# Editing an antibody Fv against a Kurthia SH3b domain-containing protein

The target was an SH3b domain-containing protein from Kurthia.

Target sequence: MANRQTLSDIVTDCFKEQLMTNYVAKNPVYVRSGPGTGYEALGYLEKDEVVGVFCTAGAWCKVQFHHQIGYVNKLYLQELS

Starting Fv, with heavy (HC) and light (LC) chains each numbered sequentially: VH: EVQLQQSGTVLARPGASVKMSCKASGYTFTDYDIHWVKQRPGQGLEWIGTISPGNGETSYNQKFKGKAKLTAVTSASTAYMEVSSLTNEDSAVYYCTRIPDGDYSTESYWGQGTSVTVSS VL: DVLMTQTPLSLPVSLGDQASISCRSSQSLKLRKGLFILEWYLQKPGQSPKLLIYKASDRASGVPDRFSGSGSGTDFTLKISRVEAEDLGVYYCFQTFSKPTFGGGTKLEIK

All structures and binding outcomes here were computed predictions, not measurements.

## Design 1: HC D33A + LC L31I + LC I37T

HC D33A + LC L31I + LC I37T scored below the starting Fv, which remained the template, or running best. In CDR-H1, HC D33 had hydrogen-bonded to target T37, while both CDR-L1 residues had rested against target Y30. The new complex could not be placed reliably, so lost bonding to T37 was only a plausible cause.

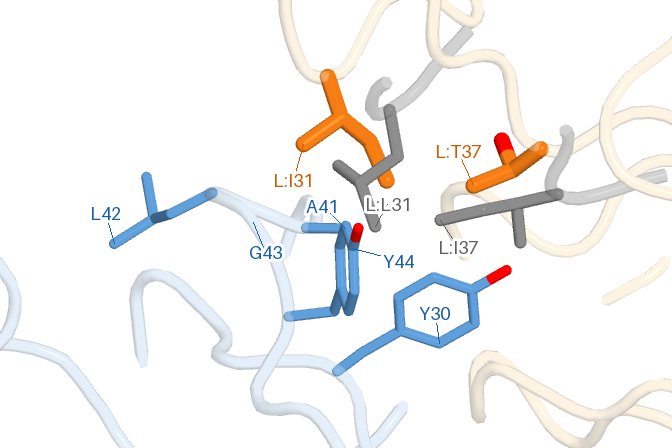
LC L31I and LC I37T near target Y30 and Y44, with old side chains gray, new ones orange and target residues blue. These views use one predicted model apiece and draw its polar contacts as dashes; only those that persist from model to model count as bonds in the text.

## Design 2: HC T50S

HC T50S, in CDR-H2, scored level with the template and was dropped. Threonine had packed against target G38, which serine only grazed, suggesting that the methyl group contributed little.

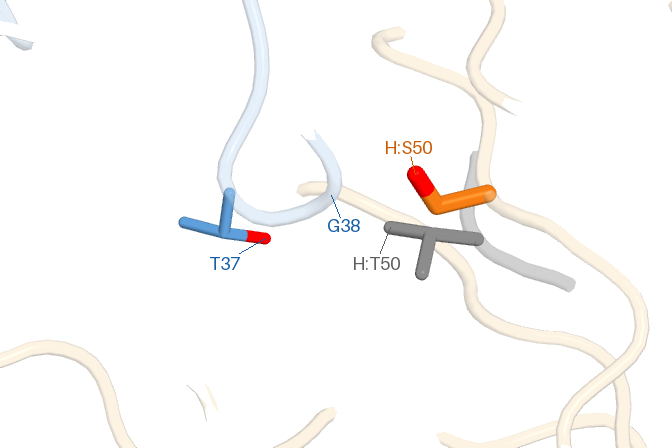
HC T50S beside target T37 and G38.

## Design 3: HC H35N + HC E57F

HC H35N + HC E57F left predicted binding about the same and was not kept. The CDR-H1 asparagine lost histidine's hydrogen bond to target T37. In CDR-H2, phenylalanine gave up a hydrogen bond to target Y39 but reached the hydrophobic V11 and F15. These effects may have cancelled.

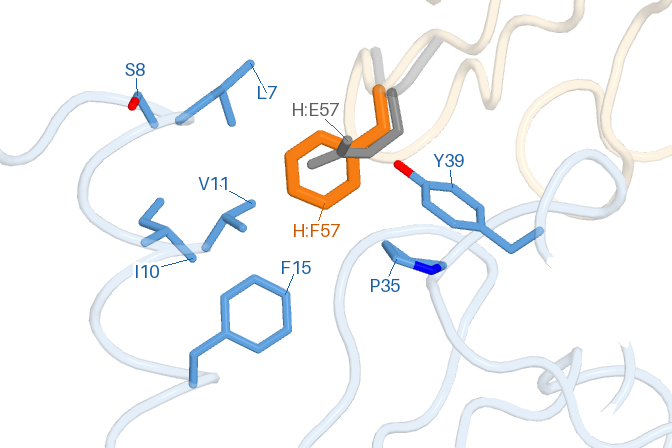
HC E57F with target V11, F15, P35 and Y39.

## Design 4: HC S52Y

With HC S52Y, the modelled interaction got weaker, and the template stood. This CDR-H2 serine had hydrogen-bonded to the backbone of target P35. No dependable pose emerged, but tyrosine was probably too bulky for so close an approach.

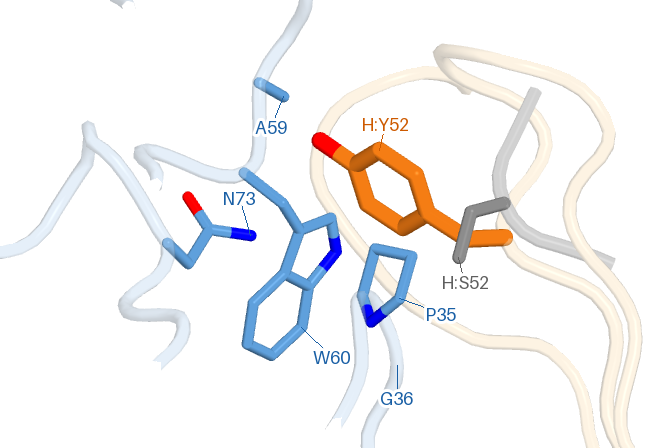
HC S52Y near target P35, G36 and W60.

## Design 5: HC D33Q + HC T50G + HC D103N

HC D33Q + HC T50G + HC D103N gave a predicted loss and was discarded. The first two positions had held target G36 to G38, and HC D103 in CDR-H3 had paired with the backbone of target P28. The pose was uncertain, though another loss involving HC D33 suggested that this aspartate mattered.

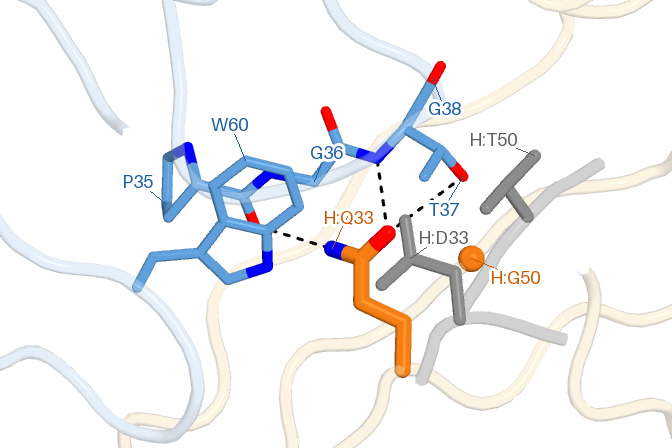
HC D33Q and HC T50G around target G36, T37 and G38.

## Design 6: HC D31L + HC G54E + HC T58L

HC D31L + HC G54E + HC T58L scored below the template and went no further. HC D31 had contacted target N73 and L75, while the two CDR-H2 positions had only skimmed the target. Without a trustworthy pose, the cause stayed open.

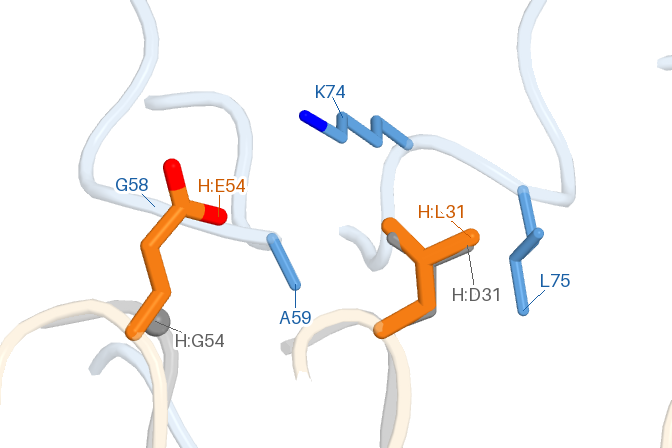
HC D31L and HC G54E near target G58, A59 and L75.

## Design 7: LC K30S + LC G34Y + LC L35N

The CDR-L1 edits LC K30S + LC G34Y + LC L35N made no clear predicted difference and were left out. The tyrosine packed against target Y44 and hydrogen-bonded to E46, but the asparagine lost leucine's contact with Y44, perhaps an even trade. LC position 30 had no lasting contact either way.

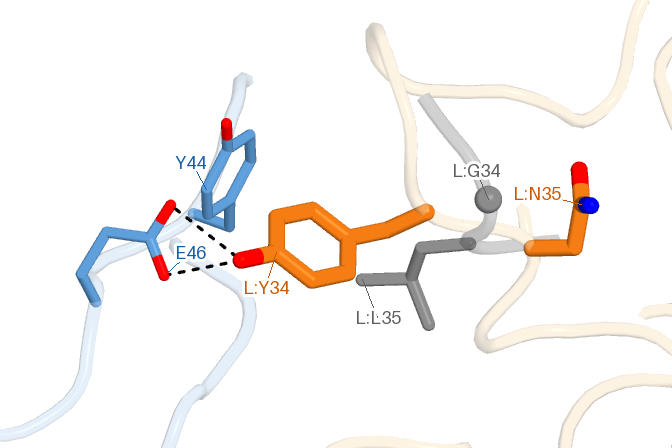
LC G34Y and LC L35N by target Y44 and E46, with the old binder overlaid on the new pose.

## Design 8: HC S59V

HC S59V produced a predicted gain and became the template. This CDR-H2 serine had hydrogen-bonded to the backbone of target G38. Valine surrendered that bond but packed against both G38 and Y39. Nonpolar contact with the tyrosine was apparently worth more than a bond that water could replace.

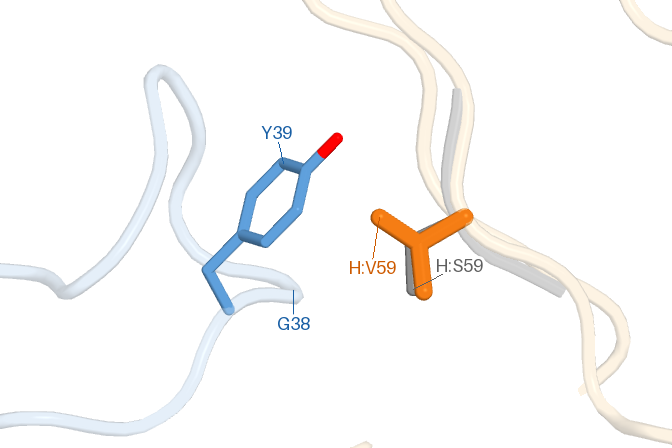
HC S59V beside target G38 and Y39.

## Design 9: HC T30N + LC S98H

HC T30N + LC S98H roughly tied with the template and was not adopted. Before and after, the CDR-H1 position merely brushed target A59 and the CDR-L3 position target E40. Both seemed too peripheral for these swaps to matter.

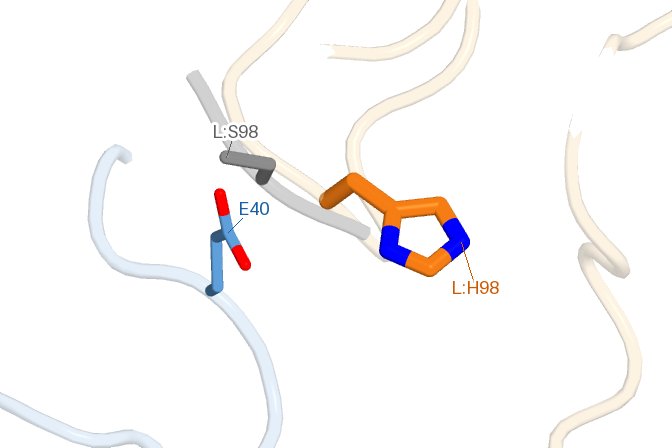
LC S98H near target E40.

## Design 10: HC N55S + HC E57V + HC T106K

The modelled interaction got stronger with HC N55S + HC E57V + HC T106K, and all three were carried forward. The serine lost asparagine's hydrogen bonds to the target backbone at P35 and A57. Valine kept contact with target P35 and exchanged a hydrogen bond to Y39 for packing against Y39 and L7. The CDR-H3 lysine found no stable partner. More nonpolar surface around target Y39 was a plausible explanation, though no edit was tested alone.

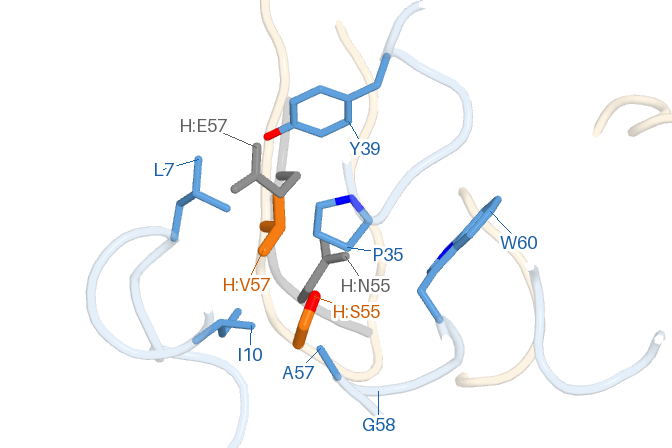
HC N55S and HC E57V with target L7, P35, Y39 and A57.

## Design 11: HC Y32M + LC F97K

HC Y32M + LC F97K brought a large predicted gain and became the template. In CDR-H1, methionine lay against target L75 as tyrosine had. In CDR-L3, lysine preserved the backbone pairing with target A41, added a further hydrogen bond to that backbone and formed a salt bridge with E40. Elsewhere, HC D103 gained a backbone bond to target P28, and LC T96 a bond to target R32. Charge pairing looked the likeliest cause, but the methionine may have contributed.

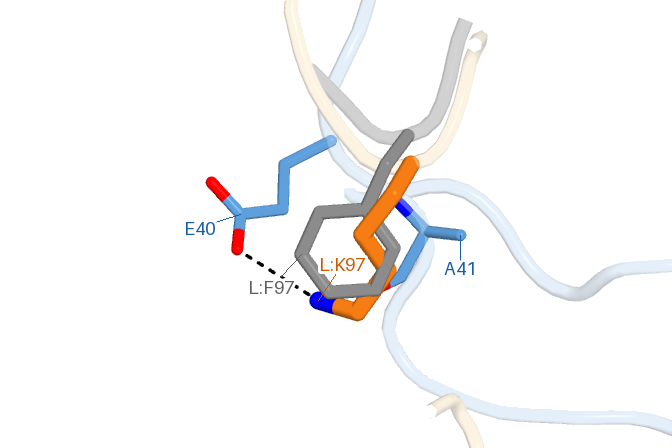
LC F97K beside target E40 and A41.

## Design 12: HC V59S + LC I37A + LC K97L

A predicted loss followed HC V59S + LC I37A + LC K97L, so the template stayed. Leucine kept the backbone pairing with target A41 but could not form the salt bridge to E40. Serine lost the packing against target Y39, and alanine scarcely reached Y30. Any of these could have been costly.

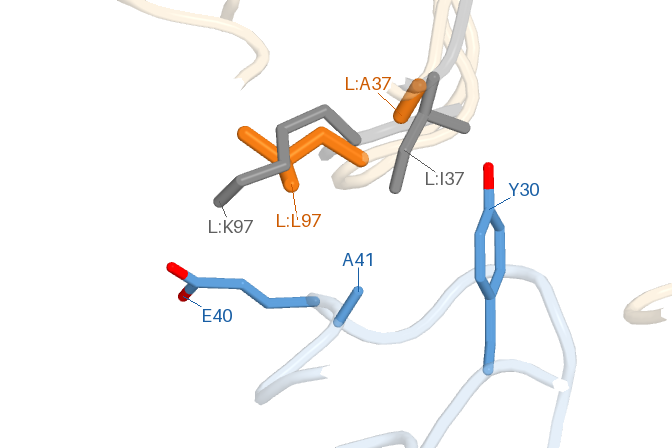
LC K97L and LC I37A with target Y30, E40 and A41.

## Design 13: HC T50H + HC P100S + HC S105N

HC T50H + HC P100S + HC S105N scored above the template and replaced it. Where threonine had by now only grazed the target, histidine packed against G36 and hydrogen-bonded to the T37 backbone. Neither CDR-H3 edit gained a contact itself, although HC Y104 now met target N27, and some packing elsewhere was lost. Histidine's longer reach offered the simplest explanation, but removing proline could also have relaxed CDR-H3.

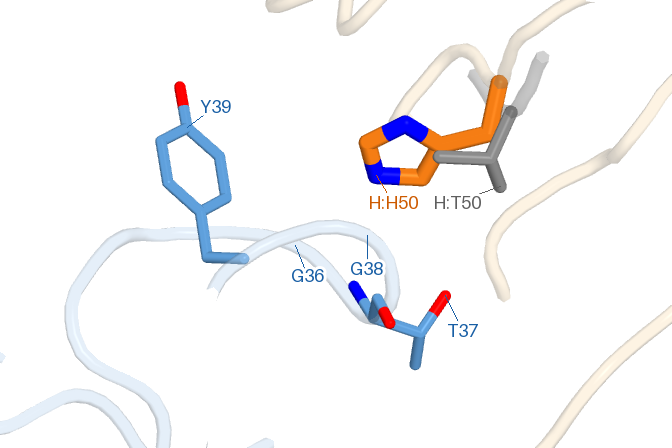
HC T50H alongside target G36 to Y39.

## Design 14: HC G54Y + HC S100M + LC R32N

HC G54Y + HC S100M + LC R32N weakened the modelled interaction and was set aside. Tyrosine gained packing against target G58, while methionine, like serine, hardly touched Y76. In CDR-L1, asparagine lost arginine's salt bridge to target E46 and most of its contact with Y44, which probably outweighed the new packing.

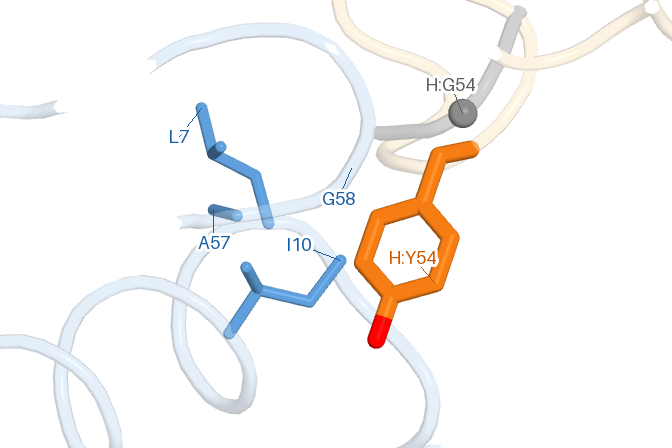
HC G54Y near target A57 and G58.

## Design 15: HC Y104R

Predicted binding was essentially unchanged by HC Y104R, and the tyrosine was retained. Arginine lost this CDR-H3 position's contact with target N27 and found no replacement. New contacts from HC S100 to target Y76 and from LC K55 to target Y44 may have compensated.

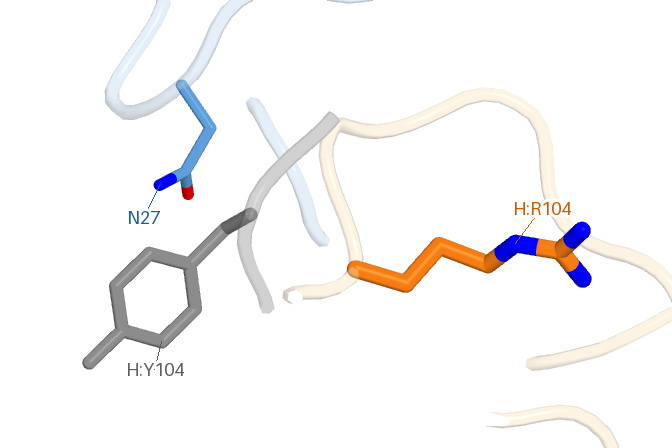
HC Y104R near target N27.

## Design 16: HC H35N + HC I99D + HC D101Y

HC H35N + HC I99D + HC D101Y scored far below the template and was discarded. In CDR-H3, HC D101 had paired with the backbone of target Y30 and formed a salt bridge with target R32, whereas tyrosine only packed against T37. The asparagine lost a hydrogen bond to target T37, and the new aspartate had no steady partner. Since HC H35N had been tolerated in design 3, albeit in different company, the CDR-H3 edits were the stronger suspects.

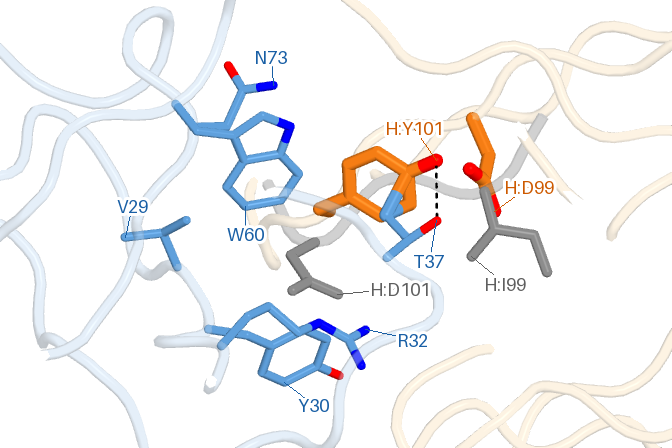
HC D101Y and HC I99D with target Y30, R32 and T37.

## The resulting Fv

Design 13 was the best overall, scoring far above the start with a confidently modelled interface. It carried HC Y32M + T50H + N55S + E57V + S59V + P100S + S105N + T106K, together with LC F97K.

Final sequence: VH: EVQLQQSGTVLARPGASVKMSCKASGYTFTDMDIHWVKQRPGQGLEWIGHISPGSGVTVYNQKFKGKAKLTAVTSASTAYMEVSSLTNEDSAVYYCTRISDGDYNKESYWGQGTSVTVSS VL: DVLMTQTPLSLPVSLGDQASISCRSSQSLKLRKGLFILEWYLQKPGQSPKLLIYKASDRASGVPDRFSGSGSGTDFTLKISRVEAEDLGVYYCFQTKSKPTFGGGTKLEIK

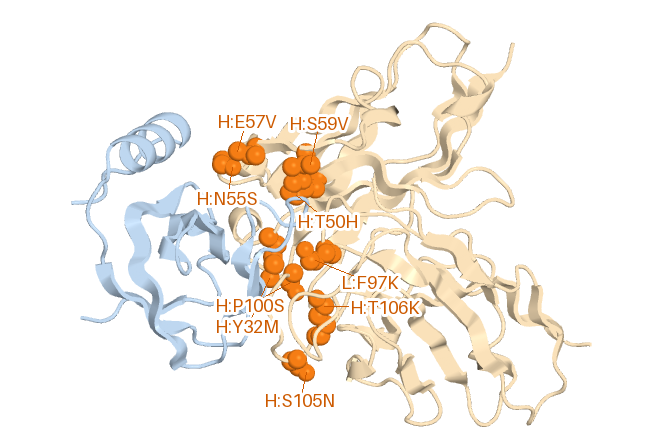
The whole final complex, with the target pale blue, the binder pale orange and side chains that differ from the start as orange spheres.

## What this target wanted from a binder

The predictions favored polar partners for the target loop from P35 to T37: aspartate at HC 33, histidines at HC 35 and HC 50, and a small serine at HC 52. Beside target Y39 they favored compact nonpolar residues, with valine supported directly at HC 59 and only in combination at HC 57. The aliphatic LC L31, LC L35 and LC I37 covered target Y30 and Y44.

Complementary charges completed the modelled interface, pairing LC K97 with target E40, LC R32 with target E46, and HC D101 with target R32. Every design that removed one of these, or replaced HC D33, scored lower, although always alongside other edits. The predictions argued for avoiding those changes, as well as a bulky ring at HC 52.